Designing a minibinder against a Flavobacterium caeni tetratricopeptide repeat protein

A phenylalanine stands at one end of the binding site on our target, a tetratricopeptide repeat-containing protein from Flavobacterium caeni. From that aromatic ring, a helical strip of leucines, isoleucines and alanines runs past a lysine toward a loop bearing an arginine. All structures and outcomes here come from computation, and none is measured in an assay.

The target sequence, possibly one domain of the protein, is: MAGDLQNFPVLLAKIHLATAAIQTTQARYTDADKNYDAAWTILQRNQLEQSTIAAEALHGKGMVALQQRKYGLAETMFNQVLSFPLVDRYTKAST

The starting binder, 89 residues long, is: SELKELIKRVKESLKEMVDYLKSPGVNLENLDRLLRQHREFRELLKEPAPPASPEAKKEIREIIERTKKIEKKIRRRKREVRRRRRRRR

Computed backbone of the complex, before any changes:
């Protein structure tokens, strides 16, 4: 039921993040966005939207927006990352 | 299944990485990032995975070997980039 989900969803999301990061450096912003969105969707479906990996996905989308000079969108996304409490799940779960 | 989807996405990601290594715009920061990502992939794939068919296990082994070959290419590209930086200044 849930025992085998701990590795596969996280690994799959990480693969999407890695691909998106490469695509961002290649100025392939539409493809990068799709991969960041795919990672986010996987994490959301597995109730990991407060995880460190989810923050990484959101930061990546902010970077894509920044590279496209969409400064308002990038600021909104970066503010969402910063408002994620390091005091909350990320800090306590990682300790 | 989830394992088949993972294998498919890993293969796609490895293709993107190879294409990047062939491009003229590689830089040391991205190459170091790729090295870390490949090591993470290998460690995750080496763990005792849930039972998988013999065919899936074979594909995982092939992926692991491919990541080792790609790592060698990344290290070679790093040396090439460092050599060019030194000659230019």

Two binder helices lie along the strip. The binder's E2, L3 and L6 gather around target F8, its Y20 and L34 meet target I22 at the far end, and its E16 and E40 form salt bridges with target R28 and K14, respectively. Each step alters the incumbent, the best design so far, and is judged against it. Residues belong to the binder unless marked as the target's.

Once R9K/E47A is made, the predicted interaction with the target is preserved. R9, on the first helix, rests against target L12 and H16, while E47, on the second, only grazes target N7. Lysine keeps the positive charge and a long carbon chain, so tolerance is plausible, although the variant's placement is too uncertain to read its contacts. The starting design stays.

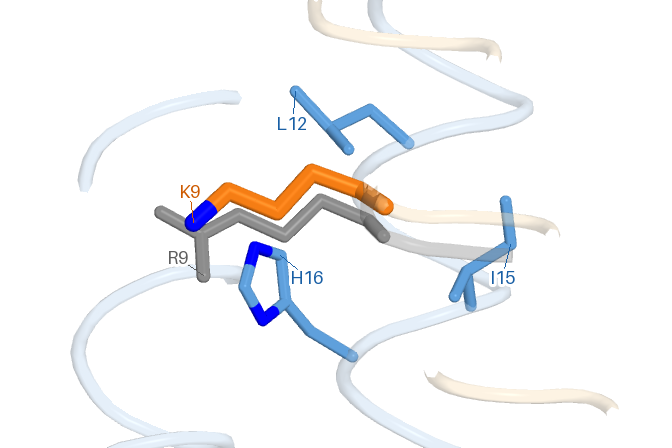
R9K beside target L12, I15 and H16, with the old side chain gray, the new one orange and target residues blue. The close-ups each come from a single predicted structure, whose polar contacts are dashed; the text follows the consensus of the predictions, so the two can differ.

Following R9M/E16Y, the complex shows unchanged binding in the model. Methionine offers an uncharged chain to target L12, while tyrosine replaces a glutamate that touches target T19 and pairs with target R28. A gain at one position might offset a loss at the other, but no reliable pose is available to say so. Neither change is kept.

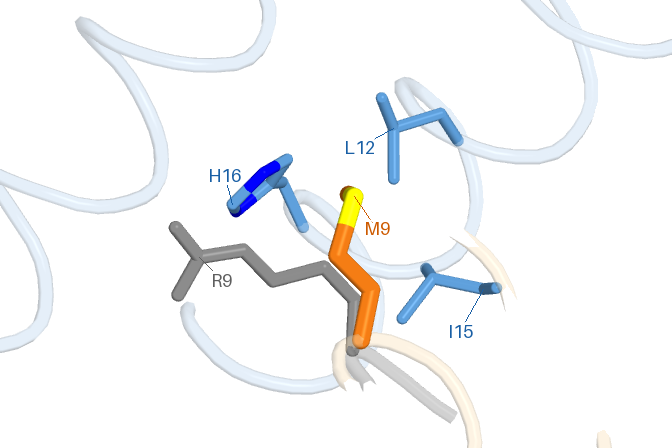
R9M near target L12, I15 and H16, with the variant overlaid on the earlier design's pose.

Under Q37I/P48Q, predicted affinity goes up. On the second helix, Q37 lies against target A18, whereas its replacement leans on target K14, whose carbon chain is a reasonable partner for isoleucine. Q48 reaches target F8, which the proline does not consistently do. R33 also picks up target A21, while S13 loses its hydrogen bond to target T19 and N30 its packing against target T25. Either change could be responsible, and both enter the new incumbent.

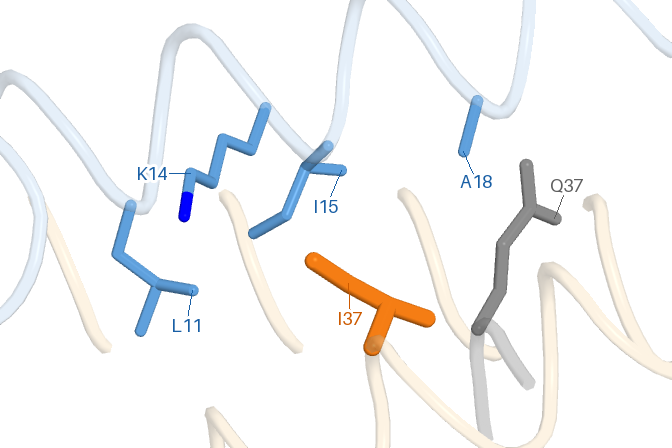
Q37I among target L11, K14, I15 and A18.

The binder carrying V10I/Y20D is predicted to underperform the incumbent by a wide margin. V10 just brushes target I15, but Y20, late in the first helix, covers target I22 and Q26. The variant has no dependable pose. Trading a broad ring for a short, charged side chain probably leaves target I22 poorly covered, though the bulkier I10 may contribute.

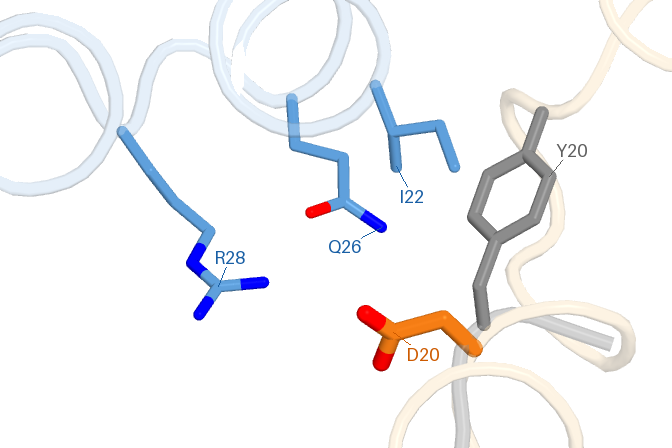
Y20D near target I22, Q26 and R28, with the variant superimposed on the earlier design's pose.

The computed affinity of the L3A/E40A variant comes out far behind. In the incumbent, L3 touches target F8 and E40 pairs with target K14. Alanine has neither the reach of one nor the charge of the other. With the variant's position unresolved and two contacts at stake, we cannot divide the blame.

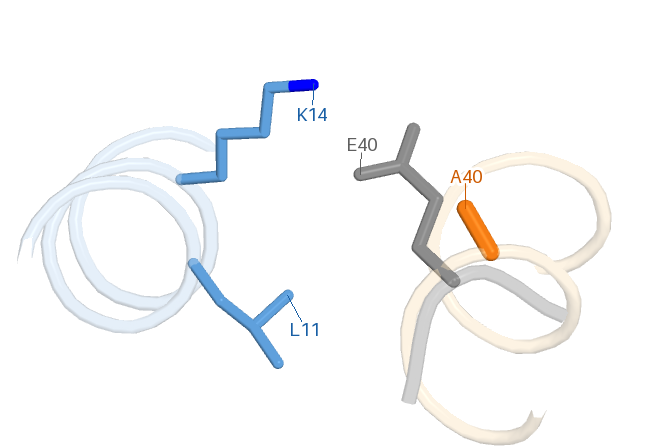
E40A near target L11 and K14, with the variant set onto the earlier design's pose.

With E16Q/K73R, modelled binding comes out weaker than the incumbent's. Glutamine is about the size of glutamate but uncharged, and Q16 holds neither the salt bridge to target R28 nor the contact with target T19. Position 73, on the third helix, makes no lasting contact before or after. The lost pairing is the likelier cause, though the even result with R9M/E16Y shows that a design can sometimes do without it.

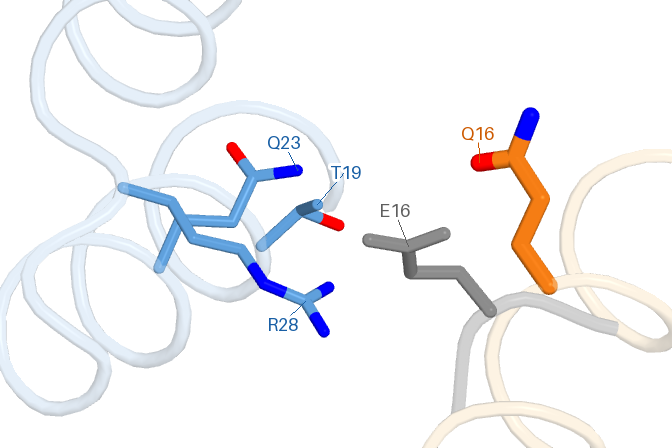
E16Q with target T19, Q23 and R28.

Once L6H/Y20N is made, the predicted interaction is severely undermined. L6 sits against target F8 and L12, and Y20 against target I22 and Q26. Both replacements are more polar, so the first helix plausibly loses hydrophobic support at both ends. The variant cannot be placed with confidence, leaving this an inference from the old contacts.

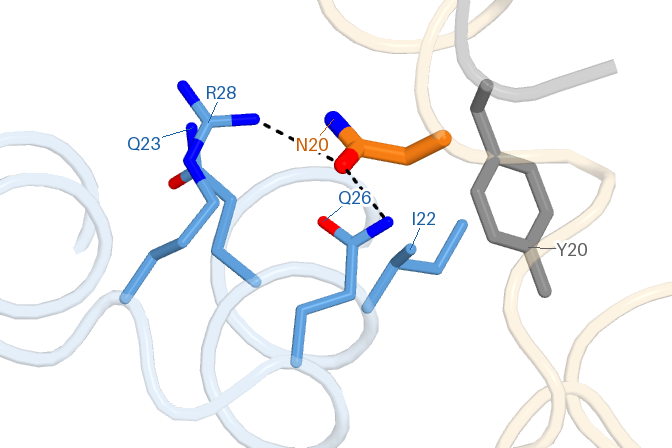
Y20N beside target I22, Q23, Q26 and R28.

Following I37N/E40D, the complex shows greatly impaired binding in the model. Both original residues meet target K14, I37 by packing and E40 by charge. Asparagine makes position 37 polar again, and aspartate keeps the charge at 40 but on a shorter arm. No trustworthy pose emerges, but the result suggests that this lysine needs nonpolar cover, an acid with enough reach, or both.

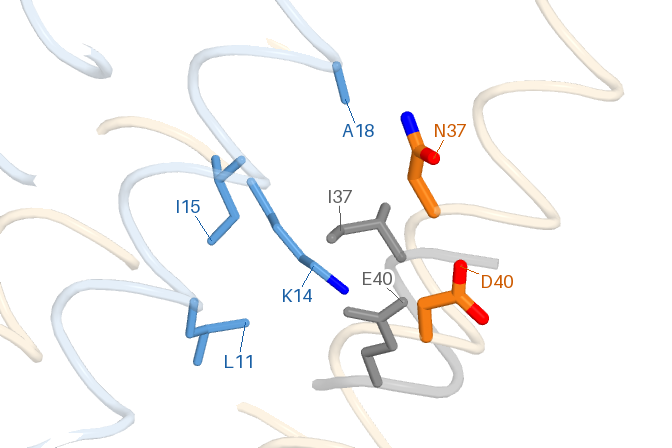
I37N/E40D around target L11, K14, I15 and A18.

Under L3F/L44M, expected affinity goes down. F3 fails to keep the leucine's contact with target F8, despite offering a second aromatic ring. Across on the second helix, L44 touches target F8 and L11, but M44 retains only the latter. I37 gains target A18, yet the looser enclosure of target F8 seems to matter more.

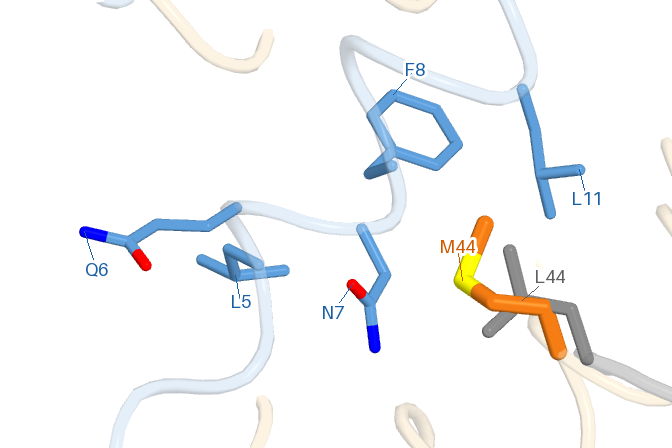
L44M near target L5, F8 and L11.

The binder carrying N30W/R33Y is predicted to fall far short of the incumbent. Early in the second helix, N30 touches target I22 and hydrogen-bonds to target T25, while R33 lies across target A18 and A21. Small alanines let a neighboring helix come close, which may leave little room for rigid rings. The pose is too uncertain to confirm crowding.

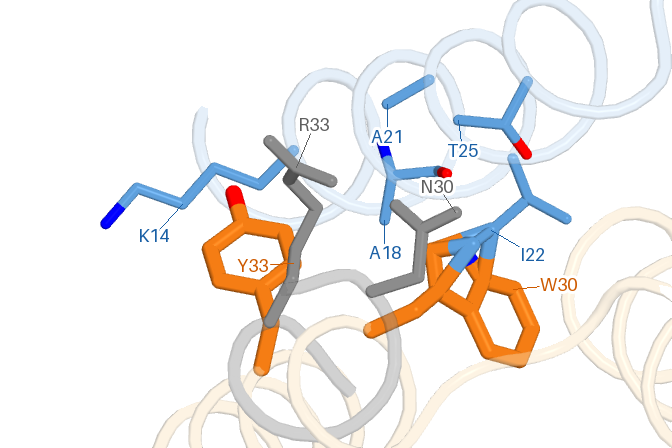
N30W/R33Y facing target A18, A21, I22 and T25.

The computed affinity of the L6F/R9E variant comes out even. F6 meets target F8 and L12 just as leucine does, and E9 rests against target L12 just as arginine does. Tolerance of a charge reversal suggests that position 9 contributes mainly through its carbon atoms. The incumbent is retained.

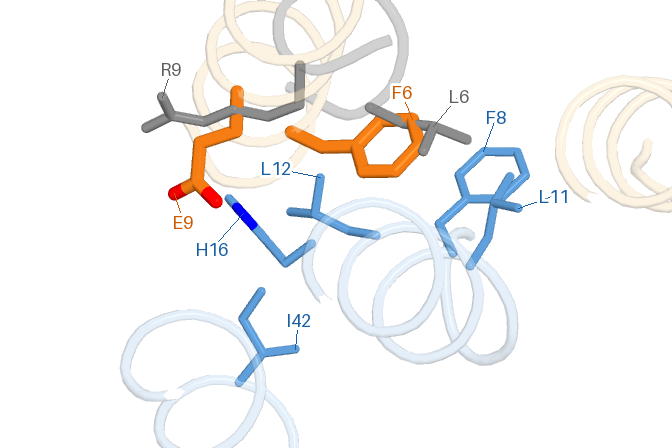
L6F/R9E near target F8, L11, L12 and H16.

With R9L/N30W, modelled binding comes out much weaker. Leucine is chemically suited to target L12, the neighbor of R9, whereas tryptophan replaces the small residue that fits against target I22 and bonds to target T25. The variant's contacts cannot be read reliably. N30W now appears in two large losses, which casts suspicion on it without isolating it.

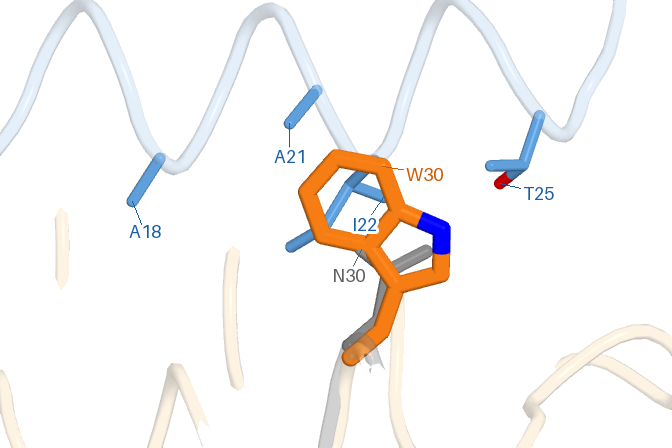
N30W near target A18, A21, I22 and T25, with the variant overlaid on the earlier design's pose.

Once R33L/L44V is made, the predicted interaction is undermined. Both changes shorten a side chain that spans neighboring target residues: R33 reaches target A18 and A21, and L44 reaches target F8 and L11. Valine is also less comfortable in a helix than leucine. Lost reach is a reasonable guess, although the model settles on no clear arrangement.

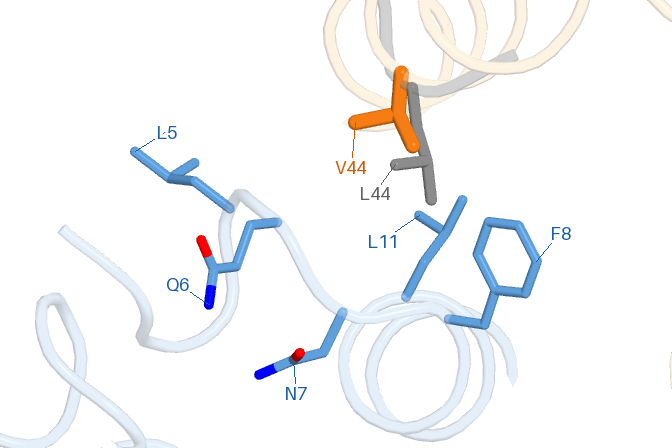
L44V near target L5, F8 and L11, with the variant superimposed on the earlier design's pose.

Following R9L/I70V, the complex shows greatly improved binding in the model. Where R9 meets only target L12, L9 fits against target L12, I15 and H16. Position 70, on the third helix, stays off the interface, though an indirect effect is possible. R33 lets go of target A21 and F41 of target I15. Branched, nonpolar leucine probably fills this patch better than the flexible or charged side chains tried earlier, which further implicates N30W in the R9L/N30W loss. Both changes pass into the new incumbent.

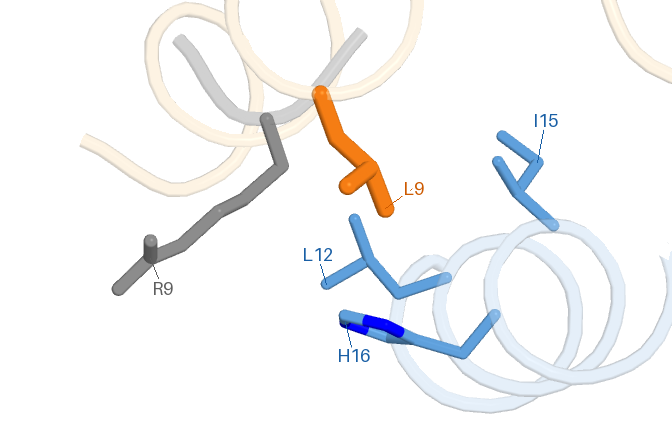
R9L against target L12, I15 and H16.

Under Y20F/Q48E, predicted affinity drops steeply. F20 keeps target I22 and adds target Q26, so removing the hydroxyl costs no visible packing. E48, however, leaves target F8 and merely skims target M1, and L3 loses target F8 too. New contacts from N30 to target I22 and from E40 to target L11 do not compensate. A negative charge may be unwelcome beside the phenylalanine, but the contacts do not fully explain so large a loss.

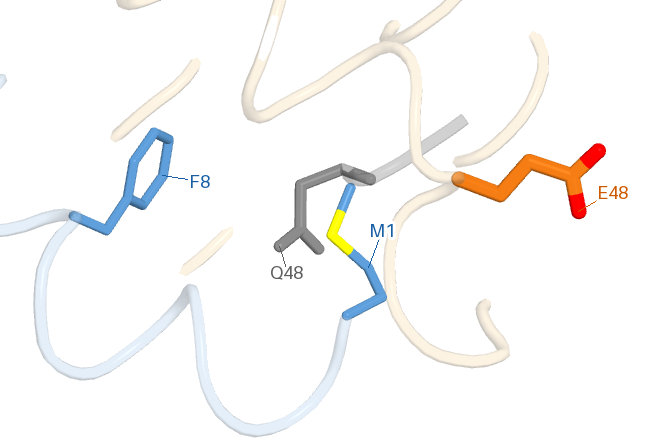
Q48E with target M1 and F8.

The binder carrying E2K/Y20V is predicted to underperform the incumbent. K2 gives up the glutamate's contact with target F8, and the whole pose shifts. V20 touches target I22 and Q23, with a backbone hydrogen bond to target Q26, while E16, S23 and P24 form hydrogen bonds to target N35, R28 and Q26, respectively. Meanwhile L3 leaves target F8, and L6 leaves target L11 and L12. The new polar contacts appear to be a poor exchange for that hydrophobic packing.

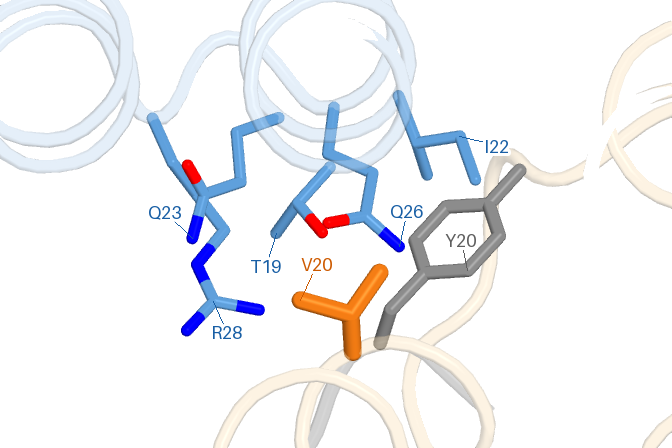
Y20V near target I22, Q23, Q26 and R28, with the old binder overlaid on the new pose.

The computed affinity of the L3I/E5Y variant comes out level with the incumbent's. I3 slips away from target F8, while Y5 rests on target L12, which E5 hardly reaches. These effects near the start of the first helix may cancel, or both may be small. The incumbent stays.

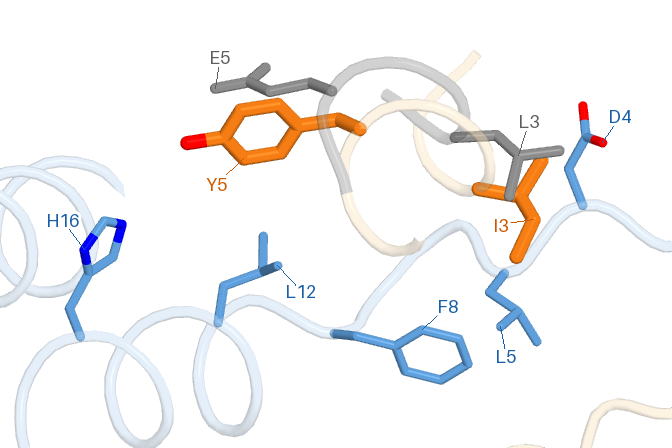
L3I/E5Y near target L5, F8, L12 and H16.

With E5V/M17N, modelled binding comes out stronger. V5 settles against target L12, putting a nonpolar side chain beside the leucine in place of a charge. Position 17 only brushes target I22, whether methionine or asparagine. Elsewhere Y20 gains target Q26, N30 gains target I22 and F41 regains target I15, while L3 loses target F8. The valine is the more obvious explanation, but M17N may help the helices settle, and both are kept.

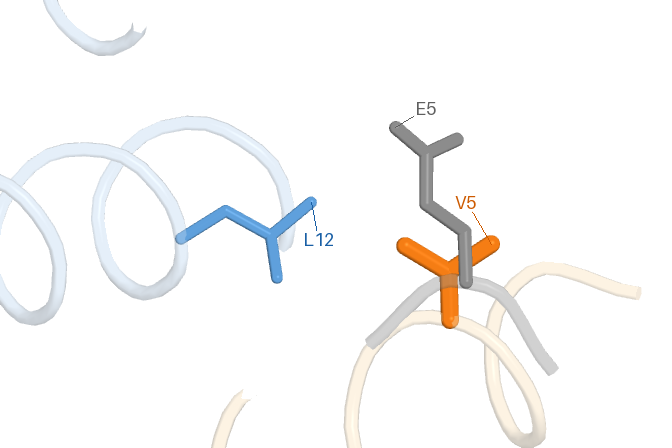
E5V beside target L12.

This design is the best overall. It carries E5V/R9L/M17N/Q37I/P48Q/I70V, has a confidently modelled interface, and is predicted to bind far better than the starting binder.

Its sequence is: SELKVLIKLVKESLKENVDYLKSPGVNLENLDRLLRIHREFRELLKEQAPPASPEAKKEIREIIERTKKVEKKIRRRKREVRRRRRRRR

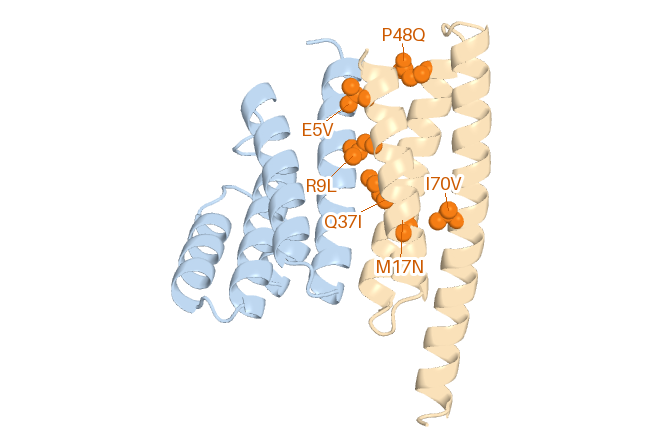
The final complex, with the target pale blue, the binder pale orange and side chains that differ from the start as orange spheres.

The predictions favor a continuous nonpolar surface over target F8, L11, L12 and I15. On the first helix, that means valine at 5, leucine or perhaps phenylalanine at 6, and leucine at 9. On the second, it means I37, F41 and L44. Target F8 is held by E2, L6 and L44, while the contact from L3 appears dispensable. At the far end, Y20, N30 and L34 surround target I22, and R33 reaches target A18. Glutamates at 40 and 16 complement target K14 and R28, with weaker evidence that the one at 16 is needed.

The predictions discourage shortening E40 or L44, putting polar residues at 6 or 37, placing bulky rings at 30 or 33, and adding an acid at 48. Every variant that replaces Y20 also fares worse. Because all the changes come in pairs, these preferences are inferences, and the best supported are those that recur with different partners: keep Y20, E40 and L44, and avoid tryptophan at 30.